Nanobody design against an XRE family transcriptional regulator

Target, an XRE family transcriptional regulator: MDKDLAHRNILSRFYQALDDLIAKKIIRGVNTYCRLYGIDRRNLTKQREDLSRSIFDVSWLVPLVSVYNISATWLLTGTGEMYT

Starting nanobody (numbered sequentially, not by an antibody scheme): QVQLVESGGGSVQPGESLRLSCQASGRPVSSFPVAWYRQAPGKQRELVARIGLLGGTSYGDSAWGRFTISRDNTRNTVYLQMTSLNVEDTAVYYCNGLVPSEDDLSELTDYWGRGTQVTVSS

Computed backbone of the complex, before any changes:
Amino acid sequence: MDKDLAHRNILSRFYQALDDLIAKKIIRGVNTYCRLYGIDRRNLTKQREDLSRSIFDVSWLVPLVSVYNISATWLLTGTGEMYT
Amino acid sequence: QVQLVESGGGSVQPGESLRLSCQASGRPVSSFPVAWYRQAPGKQRELVARIGLLGGTSYGDSAWGRFTISRDNTRNTVYLQMTSLNVEDTAVYYCNGLVPSEDDLSELTDYWGRGTQVTVSS
């Protein structure tokens, strides 16, 4: 598996899920997610601007799965539904 | 209703360490994110460190690599361990809690302590 492609695809799905939570008004915005879960908003923004960067922290995924019912399988592989 | 009380501030020399405490009451400190902010004279308040609901931490530029935020649920307290202090760390340090409503988790209220002074001088 191409590690650069897998990395970019996982990050793309992370931002897609985050955007969906915001669109559904489950959270107010990216800053709210960062404040709730102790994430550096600047790093989250920089990583979004260039998915090939390596400033991503795998812990950014955890609240999506454990709190917001985003599928871990979908996040990691792209298969199945976004929500469980 | 949440109350936050900071302590542990004081005067130290450059290069020394200091540990600040933020004791919460009203709600478990594990039930809301906690952050340390600081404000030096003539400057805007800035983020120093944050600890989130699931234990994730993040740091402002001024704190990176030198400060550590931690949470002790048995004492209902959040700490800021500060090392390698310099004169530019002189400020009032404030504890902040971002508390979700029990009825609506998207409804968030900021609670602030009164602050504790940290002075670094030779």

All structures and outcomes here are computed predictions, with no experimental check.

Trial 1. The edit is L98→G in the binder's CDR3, where the leucine rests against target R35. The predicted outcome for engagement of the target is an improvement, and the variant becomes the current lead. G98 only grazes R35, but binder S106 now meets target I27 and binder E107 forms a salt bridge with target R28. Removing the side chain may let the loop settle closer to the target.

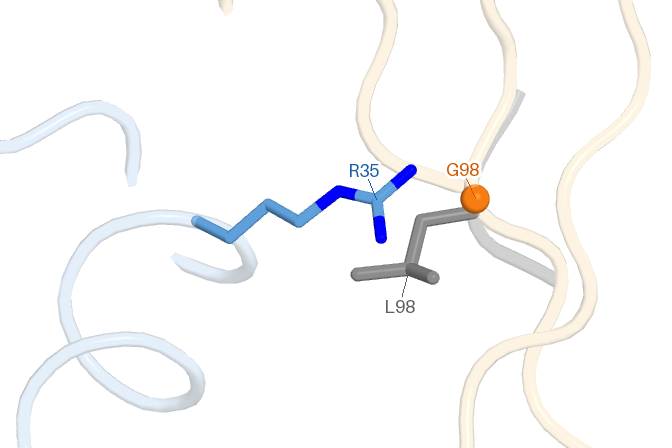
L98→G beside target R35, with the old side chain gray, the new one orange and the target blue. Here and below, any dashes link polar atoms that lie close in one sampled model; only those that persist from model to model count as bonds in the text.

Trial 2. G56→F replaces a CDR2 glycine that lightly brushes target Y37 and G38. Predicted affinity improves, and the edit is kept. F56 lies against target S59 and V62, and binder L108 gains contact with target T32. The ring probably covers a patch of helix that glycine cannot reach.

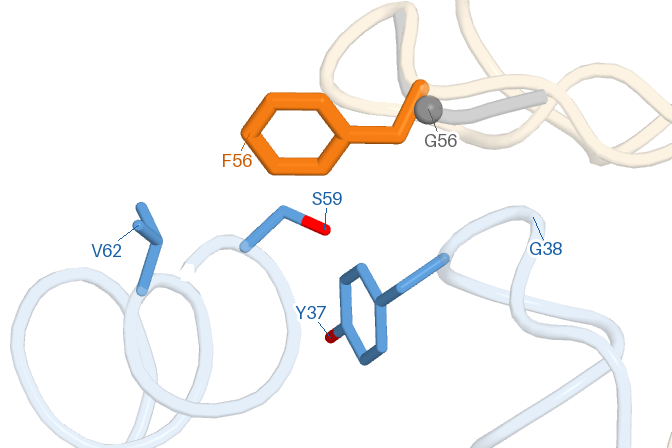
G56→F with target Y37, G38, S59 and V62.

Trial 3. The edits are G52→A and L53→E in CDR2, with S106→N in CDR3. G52 skims target R35 through G38, L53 contacts target L36 and Y37 and shares a backbone hydrogen bond with L36, and S106 touches target I27. Modeling suggests much looser binding than for the current lead, which stays. No reliable pose emerges. Crowding at 52 or a charge at 53 could be responsible, but the effects cannot be separated.

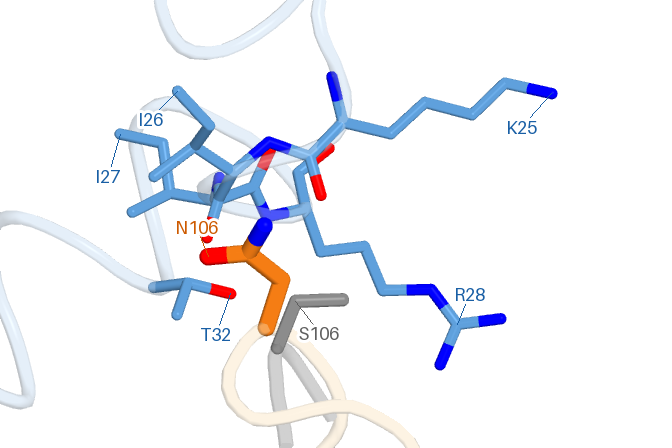
S106→N overlaid on the earlier pose, near target I27 and R28.

Trial 4. T57→S in CDR2 comes with N96→K and L108→P in CDR3. T57 grazes target G38, N96 hydrogen-bonds to target R35, and L108 leans on target T32, R35 and L36. Computed affinity turns out far lower, and the edits are dropped. The binder cannot be placed with confidence. Lysine may repel R35, or proline may distort the loop.

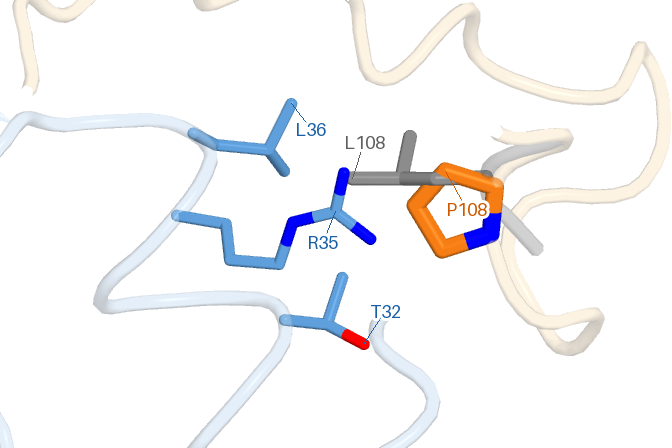
L108→P overlaid on the earlier pose, with target T32, R35 and L36.

Trial 5. D110→N neutralizes a CDR3 aspartate that forms a salt bridge with target R35. With this edit, the binder is expected to bind far more loosely, so D110 stays. The variant has no dependable pose. Loss of the charge pair is a tempting explanation, but one substitution cannot distinguish a need for aspartate from a problem with asparagine.

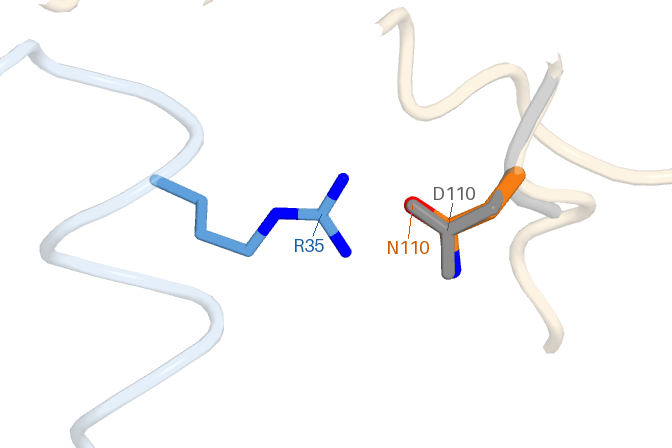
D110→N overlaid on the earlier pose, with target R35.

Trial 6. The edits are R50→Q and S58→T in CDR2, with S106→Y in CDR3. R50 touches target G38 and the like-charged R35, S58 contacts target D40 and hydrogen-bonds to the G38 backbone, and S106 touches target I27. The predicted outcome is an improvement, and all three enter the current lead. Q50 keeps the G38 contact and hydrogen-bonds to the backbone of target I39, while T58 adds a bond to the D40 backbone. Y106 spreads over target K25, I27 and R28, pairing backbone to backbone with R28, and binder L105 gains contact with target L36. Less repulsion, new hydrogen bonds and broader packing may all help, though none is isolated.

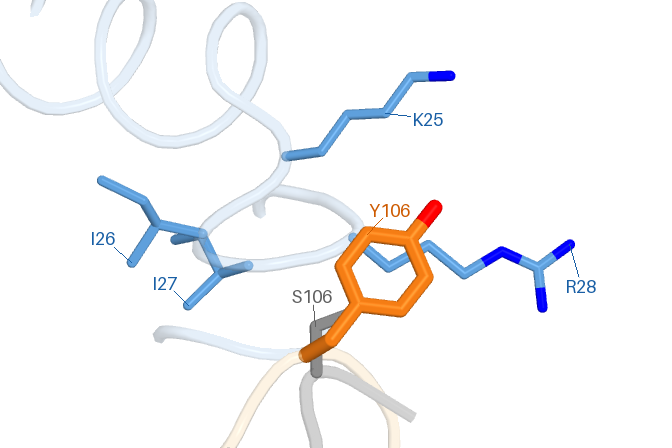
S106→Y with target K25, I26, I27 and R28.

Trial 7. L54→Q changes a CDR2 leucine seated against target Y37 and P63. Predicted affinity worsens, and the leucine is retained. Q54 trades those contacts for a hydrogen bond to target S66, which apparently does not repay the lost nonpolar packing.

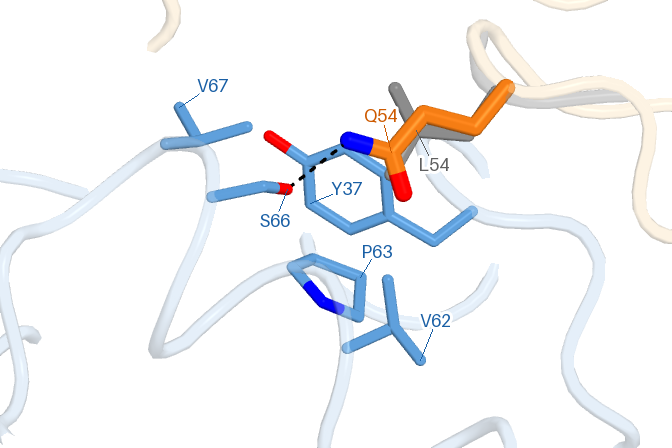
L54→Q with target Y37, P63 and S66.

Trial 8. L53→N replaces the CDR2 leucine that lies against target L36 and Y37 and bonds to the L36 backbone. Modeling suggests that the edit greatly loosens binding, and the current lead stands. No convincing pose is found. Asparagine could in principle make the same backbone bond, so the likely loss is the hydrophobic side chain against two largely nonpolar neighbors.

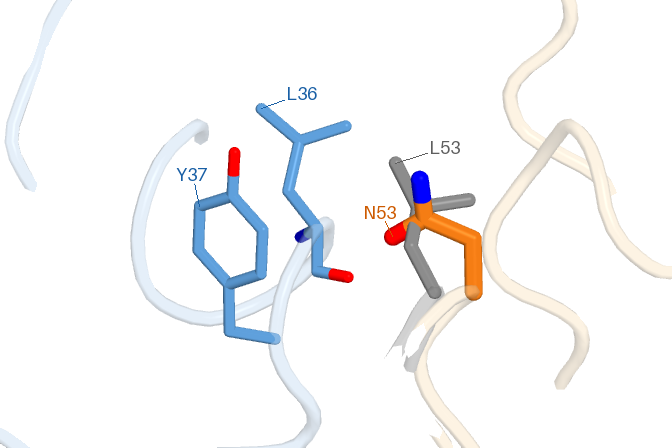
L53→N overlaid on the earlier pose, with target L36 and Y37.

Trial 9. P33→E, T58→Y and Y106→W alter all three CDRs. P33 in CDR1 sits against target R35 and L36, T58 bonds to the backbone of target G38 and D40, and Y106 covers target K25, I27 and R28. Computed affinity turns out much lower, and none is kept. The pose is too uncertain to give contacts. Although glutamate might seem to suit R35, each edit adds bulk, and any could disturb a close fit.

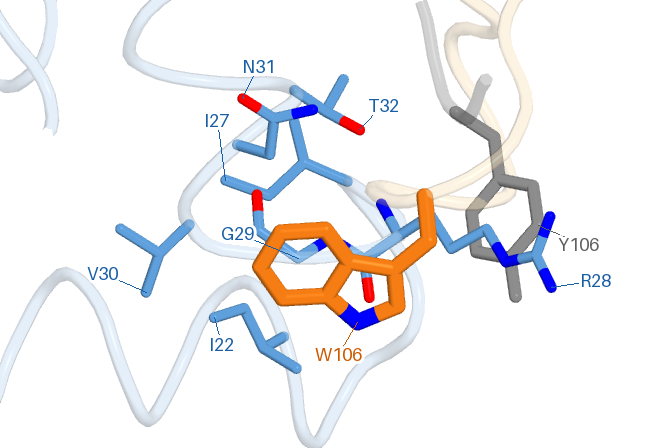
Y106→W overlaid on the earlier pose, near target I22, I27 and R28.

Trial 10. The edits are P33→T, L54→S and Y106→F. On the target, P33 touches R35 and L36, L54 touches Y37 and P63, and Y106 spans K25, I27 and R28. With these edits, the binder is expected to bind much more loosely, so they are discarded. No trustworthy pose results. A small polar residue at 54 plausibly gives up packing, as glutamine does in trial 7, but the other edits may contribute.

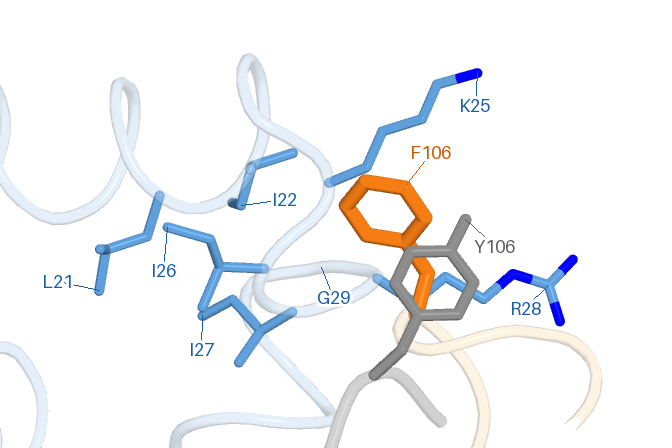
Y106→F overlaid on the earlier pose, near target K25, I27 and R28.

Trial 11. L105→I moves the branch point of a CDR3 side chain that rests on target L36. The predicted outcome for engagement is a loss, and L105 stays. I105 still touches L36, so the contacts do not explain the difference. Branching nearer the backbone may suit the loop less well.

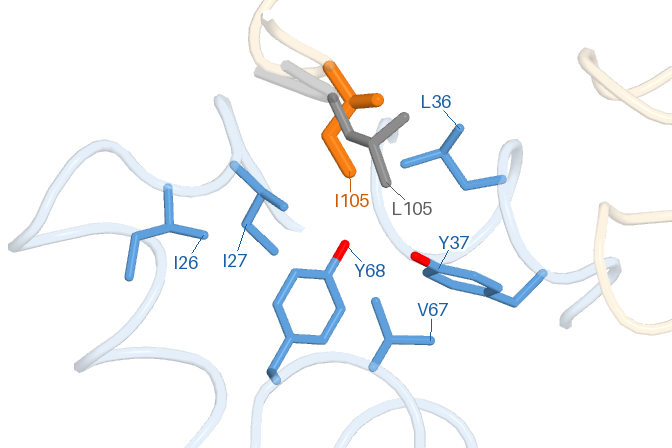
L105→I near target I27, L36 and Y37.

Trial 12. G52→V, L54→K and N96→W are made together. G52 skims target R35 through G38, L54 meets target Y37 and P63, and N96 hydrogen-bonds to R35. Predicted affinity worsens sharply, leaving the current lead in place. The binder has no well-defined placement. Valine and tryptophan may be too bulky, while lysine would bring charge to a largely nonpolar patch.

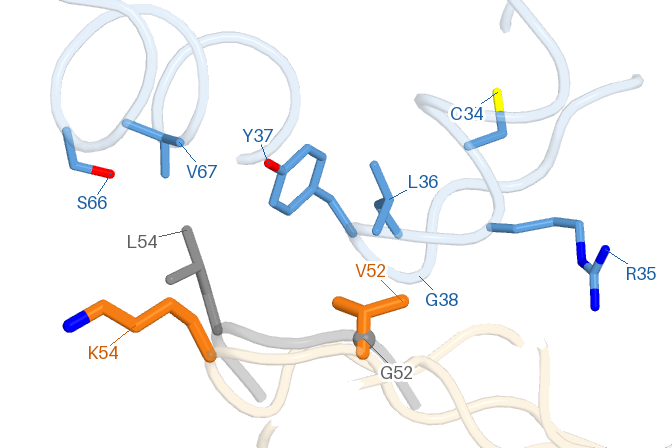
L54→K and G52→V overlaid on the earlier pose, near target R35, Y37, G38 and S66.

Trial 13. The edits are Q50→F, L54→F and N96→Q. Q50 bonds to the backbone of target I39, L54 contacts target Y37 and P63, and N96 bonds to target R35. Modeling suggests far looser binding than for the current lead, and the set is dropped. No pose is credible. Phenylalanine at 50 cannot make a side-chain hydrogen bond, and the larger residues at 54 and 96 may fit poorly, but the cause is unresolved.

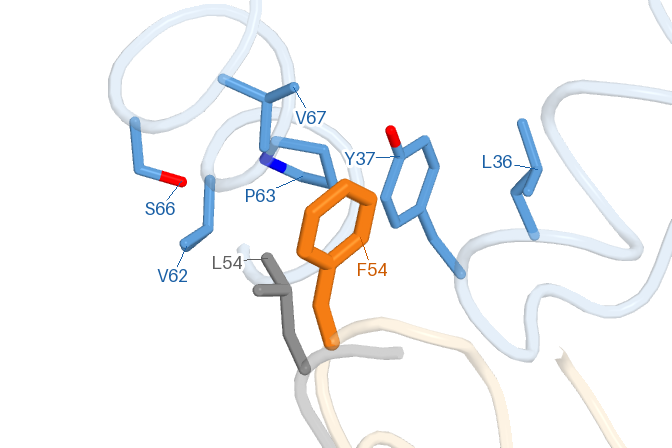
L54→F overlaid on the earlier pose, near target Y37, V62 and P63.

Trial 14. D110→T replaces the CDR3 aspartate paired with target R35. Computed affinity turns out about unchanged, and the current lead keeps D110. T110 makes no lasting target contact, but binder P33 and N96 gain hydrogen bonds to R35 that involve backbone atoms and may compensate. The salt bridge thus appears dispensable, and lost charge alone cannot explain trial 5.

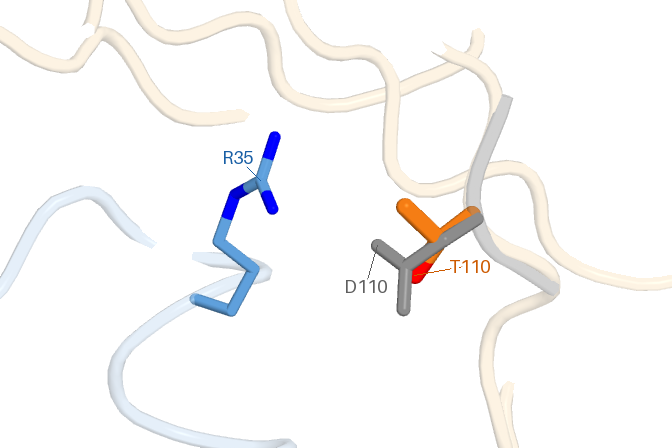
D110→T with target R35.

Trial 15. The edits are P33→T, T58→S and Y106→W. On the target, P33 contacts R35 and L36, T58 bonds to the G38 and D40 backbone, and Y106 covers K25, I27 and R28. With these edits, the binder is expected to bind far more loosely, and none is carried forward. T33 bonds to the R35 backbone but leaves L36. S58 gains a backbone bond with G38 but loses the bond to D40, and W106 keeps its packing without the backbone bond to R28. Binder L53 and E107 also lose packing against target Y37 and R28, respectively. These scattered losses probably outweigh the gains.

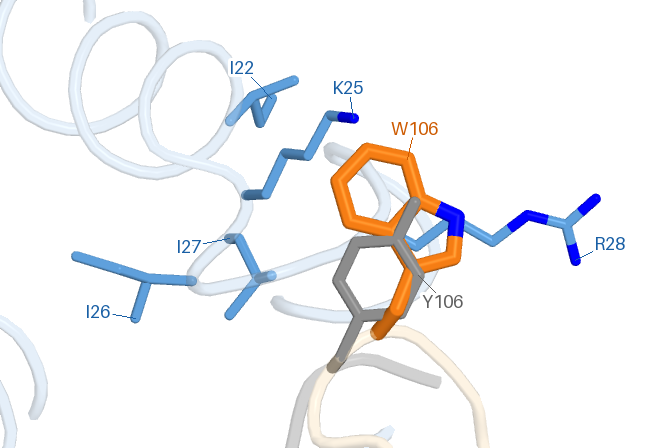
Y106→W near target K25, I27 and R28.

Trial 16. L53→Y and T57→H in CDR2 come with L108→E in CDR3. L53 lies against target L36 and Y37, T57 brushes target G38, and L108 contacts target R35 and L36. The predicted outcome is a large loss, so the current lead stands. The complex cannot be modeled reliably. Replacing two leucines around L36 with a bulky ring and a charge may break up that hydrophobic contact, although histidine could also matter.

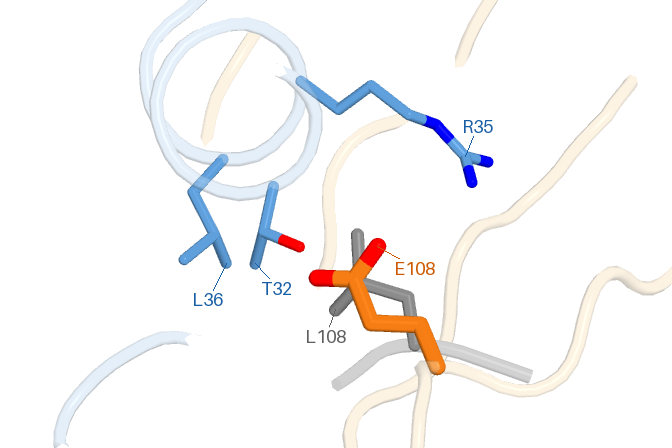
L108→E overlaid on the earlier pose, with target T32, R35 and L36.

Trial 17. G98→E puts an acid in place of the CDR3 glycine that grazes target R35. Predicted affinity worsens greatly, and G98 stays. There is no reliable pose to show a salt bridge. Since both leucine and glutamate fare worse than glycine, space or backbone flexibility probably matters more here than complementary charge.

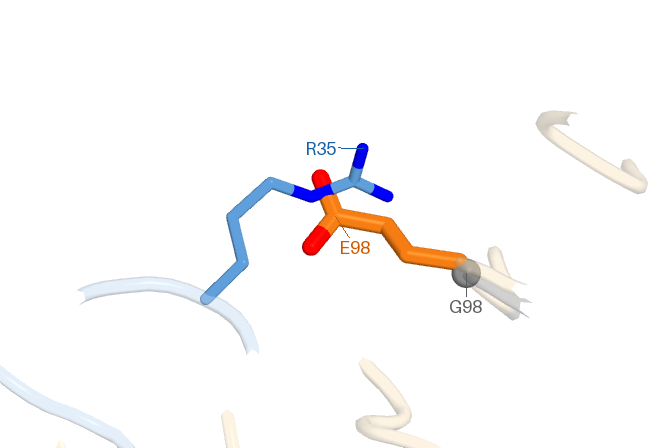
G98→E overlaid on the earlier pose, with target R35.

Trial 18. L54→R replaces the CDR2 leucine resting on target Y37 and P63. The modeled complex suggests much looser binding, and the edit is dropped. R54 only brushes target S66 and V67, while binder L53 loses target Y37 and binder F56 loses target V62. The long, charged side chain seems unsuited to this patch and may unsettle its hydrophobic neighbors.

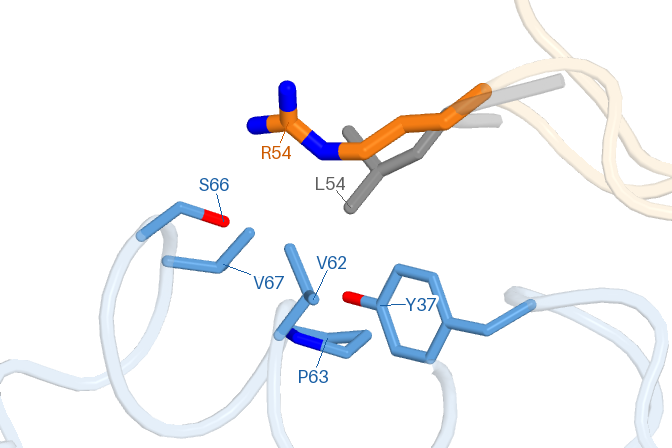
L54→R with target Y37, V62, P63, S66 and V67.

The best design is the lead from trial 6, carrying L98→G, G56→F, R50→Q, S58→T and S106→Y. It is predicted to bind far better than the start, with a confidently modeled interface.

Final sequence: QVQLVESGGGSVQPGESLRLSCQASGRPVSSFPVAWYRQAPGKQRELVAQIGLLGFTTYGDSAWGRFTISRDNTRNTVYLQMTSLNVEDTAVYYCNGGVPSEDDLYELTDYWGRGTQVTVSS

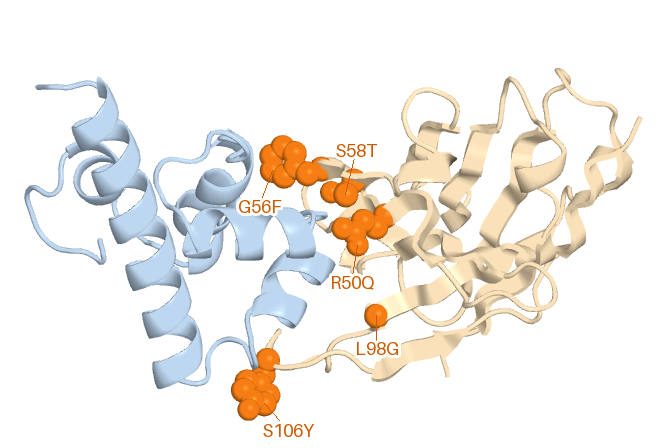
The final complex, with the target pale blue, the binder pale orange and side chains that differ from the start as orange spheres.

Against this target, the predictions favor a hydrophobic CDR2, with binder L53, L54 and F56 covering target L36, Y37, S59, V62 and P63. Beside them, neutral polar Q50 and T58 hydrogen-bond to the target backbone from G38 to D40. In CDR3, they favor glycine at 98, leucine at 105, and tyrosine at 106 against target K25, I27 and R28, although Q50, T58 and Y106 are supported only as a group. Binder P33, N96 and L108 surround target R35, and G52 lies close by, but these are varied only alongside other edits. The acidic binder residues D61 and E107, never varied, pair with target R42 and R28, respectively.

The predictions disfavor polar or charged replacements at binder 53 and 54, isoleucine at 105, and leucine or glutamate at 98. Position 110 accepts aspartate or threonine but not asparagine. Around target R35, local fit appears to count for more than simply offering an opposite charge.